The binder covers a largely helical surface of a phage gp6-like head-tail connector protein, where aromatic and aliphatic side chains lie among polar and acidic ones.

Target sequence: MCSNKLLDKKPLSVPDQEPVDLESVKEFMNVDFDEKNNTISSLIIAARTLLEDKYDIGIVKKRLQVVVDNSCGGIELPGFPVSNISAVDKDGAVVDLNTIGGDVVYVESPCSCYLKISYDSGYEIADVPEVYKTAIKEQVTWMFSNLNDVEVAKTIAPLAEVNLLPYRRNGFGVFL

Starting design, a 69-residue minibinder: SLGEELMQQMLHRFAVQLIRVFRGNLEGIIRYLRELIREAKSRTERRFYEDALRIIQEELRRRRRSGEQ

Backbone model:
Amino acid sequence: MCSNKLLDKKPLSVPDQEPVDLESVKEFMNVDFDEKNNTISSLIIAARTLLEDKYDIGIVKKRLQVVVDNSCGGIELPGFPVSNISAVDKDGAVVDLNTIGGDVVYVESPCSCYLKISYDSGYEIADVPEVYKTAIKEQVTWMFSNLNDVEVAKTIAPLAEVNLLPYRRNGFGVFL
Amino acid sequence: SLGEELMQQMLHRFAVQLIRVFRGNLEGIIRYLRELIREAKSRTERRFYEDALRIIQEELRRRRRSGEQ
């Protein structure tokens, strides 16, 4: 089973909004004071980013670009769900792609060359699954409760992981 | 403190969700938690899983005393 090599991945845009707002997170945490508002707001961004990175998913819509060594003809695009997929070769010429898959989008091209693939990753705010919103709130709670623990900032909150177990579909953990 | 209160609330929710996900299989949860404790990378994670393990073990002992399954 040959797969093309992912050489680079970077954002082309930043999200305009987070899928949970400050007040909803404060309500979830039973925080009724304002002295930590900036901290909590920063943690929302950090939590969403950590979850996206650790599970290789897109929660909030943003534009991504990957560079692929197209020696095997196909690659799984990171950050599912993905949409609006386009590609150019090393010379900037448009390359047509084929997409295959249900839960994971696999792209392939007959071009045996480096490809720059640009696409949207994630959901519109209104469409973000509730399980992801809850996972973010739990992750913020975990980080906020342990602000002085550098390792906590790098780990998925225990409850966020358990809440996501039923939604694991691609063999990166427990199947439902 | 607020941090301690939040951690206790998380711990309670975690135990409840584990029982839900494992469909009441407390012995399965105990094995799962022991693996998480063994693999934990930080002291905070390990303590959290150890506290969860104690909650589940106490629930198992309670059900055995009352004859529940």
């Amino acid at each position: 089973m040959c797969s093309n090599k992912l050489l680079d991945k970077k954002p082309l845009s930043v999200p305009d909004q987070e899928p949970v707002d400050l007040e909803s997170v404060k309500e979830f945490m039973n925080v009724d004071f304002d002295e930590k508002n900036n901290t909590i707001s920063s943690l929302i961004i950090a939590a969403r980013t950590l979850l996206e990175d650790k599970y290789d998913i897109g929660i909030v819509k943003k534009r991504l670009q990957v560079v692929v060594d197209n020696s095997c003809g196909g690659i799984e695009l990171p950050g599912f769900p993905v949409s609006n997929i386009s590609a150019v070769d090393k010379d900037g010429a448009v390359v047509d792609l084929n997409t295959i898959g249900g839960d994971v989008v696999y792209v392939e091209s007959p071009c045996s060359c480096y490809l720059k693939i640009s696409y949207d990753s994630g959901y519109e705010i209104a469409d973000v699954p509730e399980v992801y919103k809850t996972a973010i709130k739990e992750q913020v709670t975990w980080m906020f409760s342990n602000l002085n623990d550098v390792e906590v900032a790098k780990t998925i909150a225990p409850l966020a992981e358990v809440n996501l177990l039923p939604y694991r579909r691609n063999g990166f953990g427990v199947f439902l | 403190s607020l941090g301690e209160e939040l951690m206790q609330q998380m711990l309670h929710r975690f135990a409840v969700q584990l029982i839900r996900v494992f469909r009441g299989n407390l012995e399965g949860i105990i094995r799962y938690l022991r693996e998480l404790i063994r693999e934990a990378k930080s002291r905070t994670e390990r303590r959290f899983y150890e506290d969860a393990l104690r909650i589940i073990q106490e629930e198992l002992r309670r059900r055995r005393r009352s004859g529940e399954q």

The binder's first helix runs from target Phe33 and Phe144, past Trp142, to Leu159 and Val162. Its third helix meets target Trp142, Asp149 and Pro158. All structures and changes in binding described here come from computation, not experiment.

## Mutant 1: Lys41→Glu

Lys41→Glu, a charge reversal in a binder loop, is predicted to be tolerated, ranking level with the starting design. The lysine has no stable target contact, and the glutamate only grazes target Glu151 and Thr155, probably too lightly for charge to matter. The mutation is not kept.

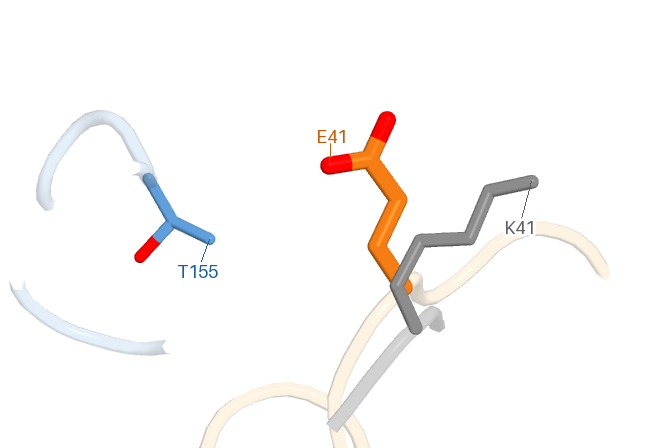
Binder Lys41→Glu near target Thr155, with the old side chain in gray, the new one in orange and the target in blue. Here and below, any dashes link polar atoms that lie close in one sampled model; the text goes by what most predictions agree on, which may be fewer bonds.

## Mutant 2: Thr44→Leu

In the third helix, Thr44→Leu brings a large predicted loss. Threonine rests against target Trp142 and Val152 and hydrogen-bonds to Asp149, whereas leucine touches Trp142 and Asn146. The missing hydroxyl, the added bulk or both may be responsible.

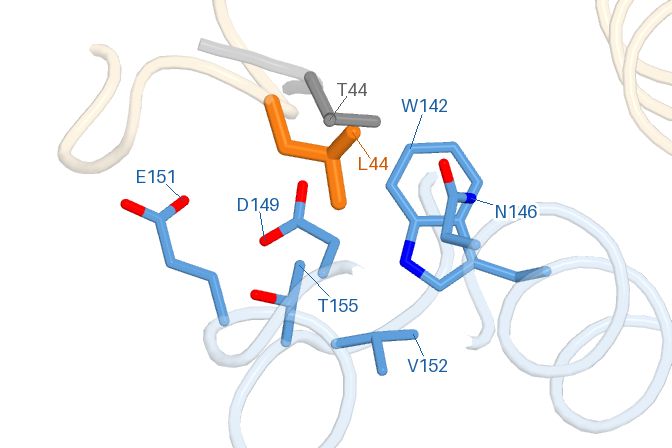
Binder Thr44→Leu among target Trp142, Asn146, Asp149 and Val152.

## Mutant 3: Tyr32→Phe

Tyr32→Phe, in the second helix, comes out behind the starting design in the prediction. Tyrosine brushes target Val162 and Leu165, while phenylalanine has no lasting contact. The hydroxyl may supply useful reach, though such faint contacts explain little.

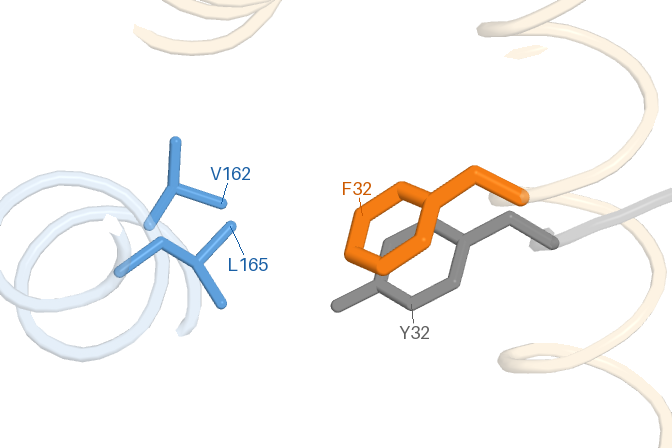
Binder Tyr32→Phe near target Val162 and Leu165.

## Mutant 4: Phe48→Tyr

The third-helix mutation Phe48→Tyr is predicted to weaken binding. Either ring lies against target Trp142 and Pro158, and binder Gln17 and Val21 even gain packing on target Asn163 and Val162, respectively. The contacts do not explain the loss, but a hydroxyl may be costly to bury here.

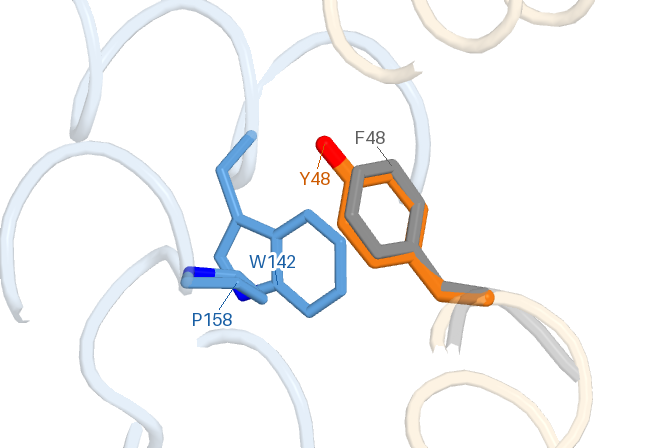
Binder Phe48→Tyr beside target Trp142 and Pro158.

## Mutant 5: Leu6→Ile

With Leu6→Ile in the first helix, the design ranks worse. Leucine nestles against target Met29, Thr141 and Phe144, but isoleucine only skims Thr141 and Ser145, perhaps because branching near the backbone limits its reach. Binder Leu2, Arg13 and Gln17 also lose target Phe144, Phe28 and Leu159, respectively.

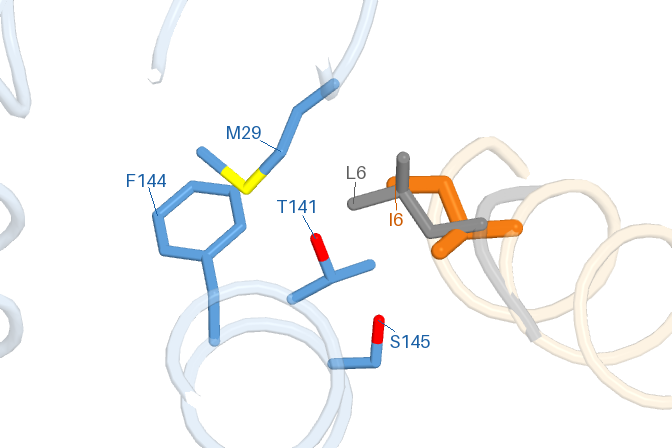
Binder Leu6→Ile with target Met29, Thr141, Phe144 and Ser145.

## Mutant 6: Leu6→Met

Leu6→Met gives a predicted gain, and this mutant becomes the best design so far. Methionine gives up target Thr141 but holds Met29 and Phe144, while binder Met10 picks up target Leu159. A flexible, unbranched chain may fit this spot more easily. Binder Leu2, Arg13 and Gln17 lose the same contacts as with isoleucine, so those losses alone are unlikely to explain that mutant's setback.

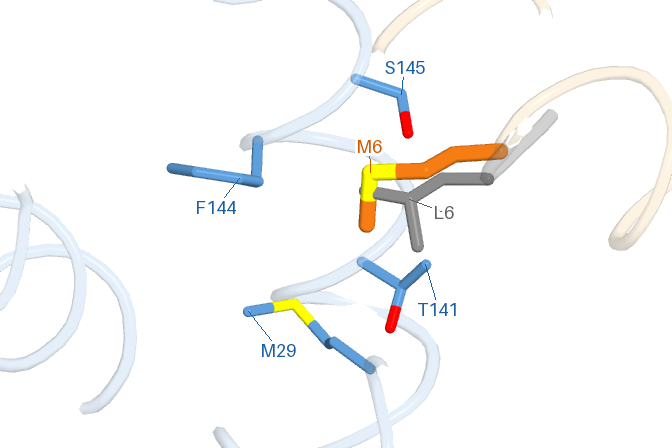
Binder Leu6→Met with target Met29, Thr141, Phe144 and Ser145.

## Mutant 7: Leu36→Met

Added to that design, Leu36→Met is predicted to be advantageous. Neither side chain at this second-helix position steadily touches the target, so direct contacts offer no explanation, though packing within the binder might. The best design so far now carries Met6 and Met36.

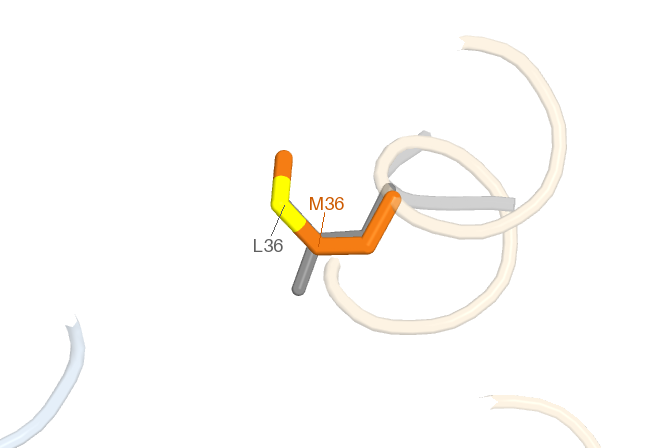
Binder Leu36→Met, with no target residue close enough to draw.

## Mutant 8: Met10→Gly

Met10→Gly leaves the prediction essentially unchanged. In the first helix, methionine covers target Thr141, Trp142 and Leu159, while glycine scarcely reaches Leu159. Binder Met7 gains target Asn146, which may compensate, but why so much packing is dispensable is unclear. Methionine stays.

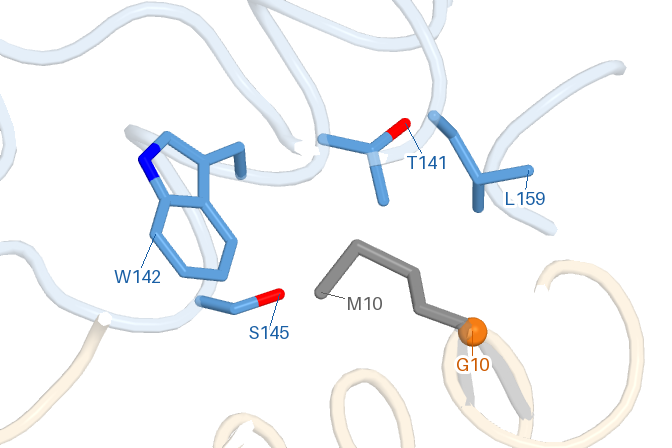
Binder Met10→Gly facing target Thr141, Trp142 and Leu159.

## Mutant 9: Glu45→Met

Glu45→Met ranks alongside the best design so far and is not adopted. In that design, the third-helix glutamate only lightly touches target Trp142 and Thr155. Methionine settles against both and adds Pro158, suggesting that extra nonpolar contact here is worth little.

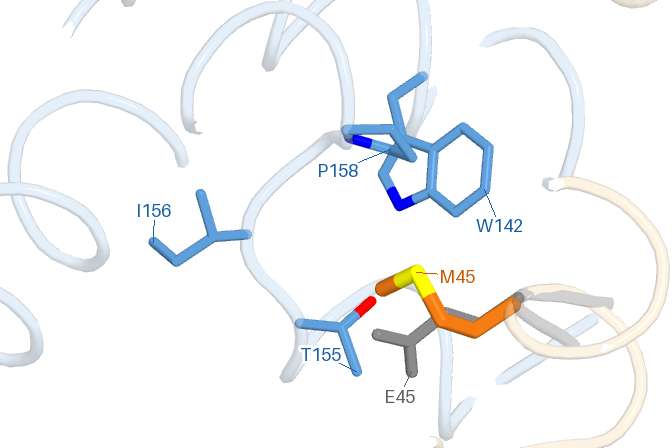
Binder Glu45→Met near target Trp142, Thr155 and Pro158.

## Mutant 10: Gln17→Leu

Neither gain nor loss is predicted for Gln17→Leu in the first helix. Glutamine lies against target Val162 and hydrogen-bonds to Asn163, whereas leucine packs against both and Leu159. That packing may offset the lost bond and the contacts that binder Arg13 and Phe22 lose with target Leu159 and Leu165, respectively. Glutamine is retained.

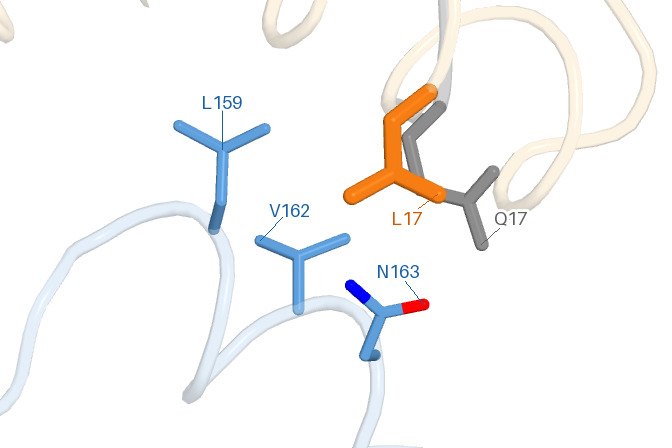
Binder Gln17→Leu beside target Leu159, Val162 and Asn163.

## Mutant 11: Arg13→Lys

Arg13→Lys is predicted to be tolerated, without benefit, and is not carried forward. Both side chains extend from the first helix to form a salt bridge with target Glu138 and touch Leu159, so either positive group seems to serve. Target Leu159 also trades contact with binder Met10 for binder Gln17.

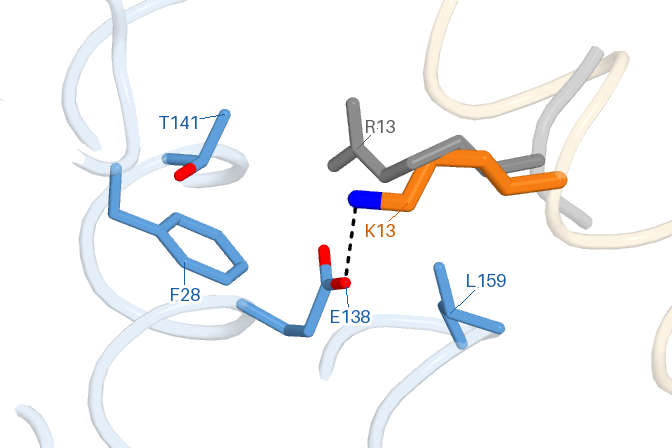
Binder Arg13→Lys with target Phe28, Glu138, Thr141 and Leu159.

## Mutant 12: Phe22→Ile

Phe22→Ile, late in the first helix, comes out far behind in the prediction. The ring leans on target Leu165, while isoleucine meets Leu176 instead. Binder Val21 loses target Pro166, and target Leu159 again passes from binder Met10 to Gln17. The ring may help seat this end of the helix.

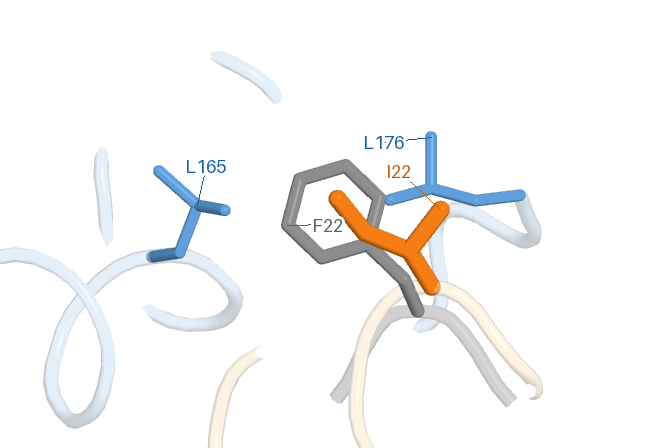
Binder Phe22→Ile near target Leu165 and Leu176.

## Mutant 13: Gly24→Asn

The prediction is indifferent to Gly24→Asn. Neither residue makes a persistent target contact from this binder loop, which apparently accommodates a side chain. Glycine remains.

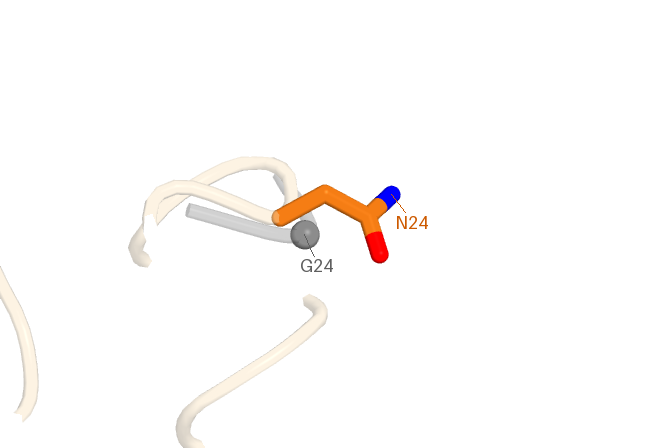
Binder Gly24→Asn, with no target residue near enough to show.

## Mutant 14: Thr44→Trp

Thr44→Trp is predicted to be severely damaging. Tryptophan presses on target Asn146, Asp149 and Val152, but forfeits threonine's Trp142 contact and hydrogen bond to Asp149. Farther away, binder Val21 loses target Pro166, and binder Phe22 and Tyr32 lose target Leu165, hinting that the binder shifts. As with leucine, a larger residue lacking that bond seems a poor fit.

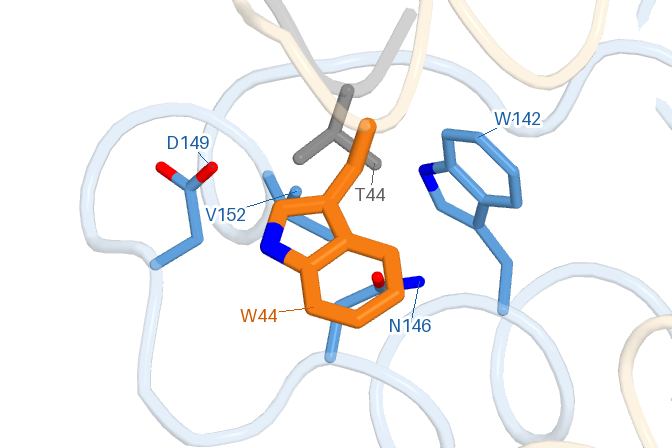
Binder Thr44→Trp among target Trp142, Asn146, Asp149 and Val152.

## Mutant 15: Met6→Lys

Met6→Lys comes out about even with the best design so far, which keeps its methionine. Lysine preserves the packing against target Phe144 and replaces packing on Met29 with a hydrogen bond to its backbone. Alongside the leucine and isoleucine results, this suggests that a long, unbranched shape matters more here than being nonpolar.

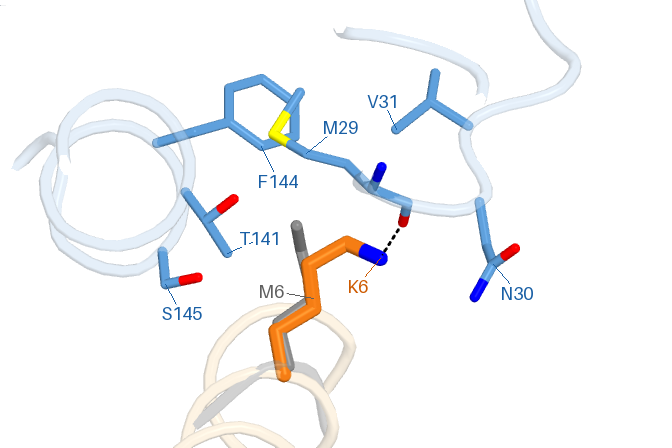
Binder Met6→Lys near target Met29, Asn30 and Phe144.

## Mutant 16: Leu18→Tyr

A large predicted loss follows Leu18→Tyr in the first helix. Both residues contact target Val162, but the surroundings rearrange. Binder Phe22 gains target Phe175, and binder Tyr32 hydrogen-bonds to target Glu161, while binder Met6, Phe14 and Val21 lose target Met29, Val162 and Pro166, respectively. The larger side chain may wedge the helix out of position.

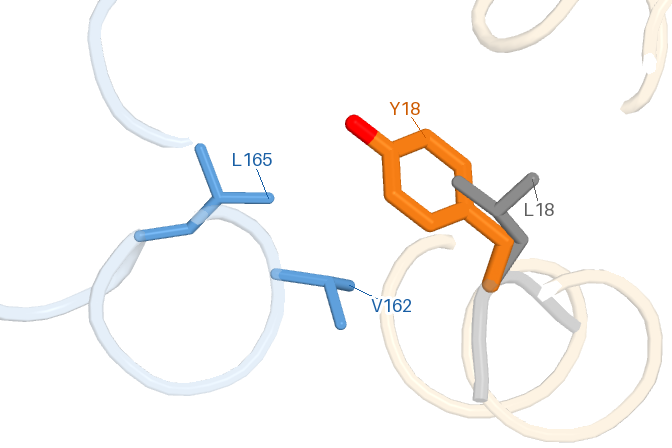
Binder Leu18→Tyr beside target Val162 and Leu165.

## Mutant 17: Phe14→Trp

Phe14→Trp ranks far worse than the best design so far. From the middle of the first helix, phenylalanine fits against target Pro158, Leu159 and Val162. The mutant cannot be placed reliably on the target, so its contacts are unknown, but the bigger ring may overfill this nonpolar patch.

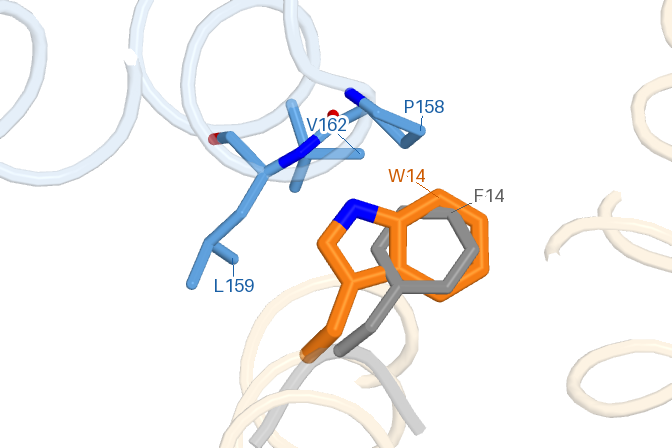
Binder Phe14→Trp with target Pro158, Leu159 and Val162.

## The final design and the target's preferences

The best design overall combines Leu6→Met and Leu36→Met. It ranks far better than the starting design, and its interface is predicted with confidence.

Final sequence: SLGEEMMQQMLHRFAVQLIRVFRGNLEGIIRYLREMIREAKSRTERRFYEDALRIIQEELRRRRRSGEQ

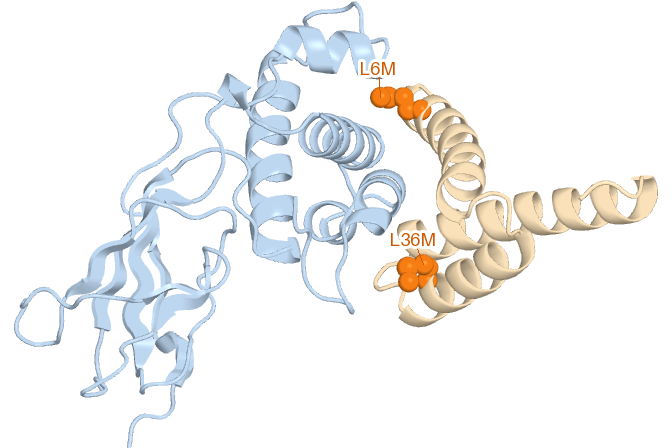
The final complex, with the target in pale blue, the binder in pale orange and the Leu6→Met and Leu36→Met side chains as orange spheres.

The predictions favor closely fitted nonpolar side chains along the target helix bearing Pro158, Leu159, Val162 and Leu165, supplied by binder Phe14, Leu18 and Phe22. Around target Trp142, they favor binder Phe48 and the small Thr44, which hydrogen-bonds to target Asp149. Binder position 6 does best with a long, unbranched chain, methionine or lysine, reaching target Met29 and Phe144. Methionine is also preferred at binder position 36, despite having no steady target contact.

Elsewhere the predictions allow more freedom. Arginine or lysine at binder position 13 can pair with target Glu138, and binder positions 10, 17, 24, 41 and 45 accept the replacements tried without gain. The binder changes they disfavor are added bulk at positions 14, 18 and 44, isoleucine at 6 or 22, adding a hydroxyl to Phe48, and removing the one on Tyr32.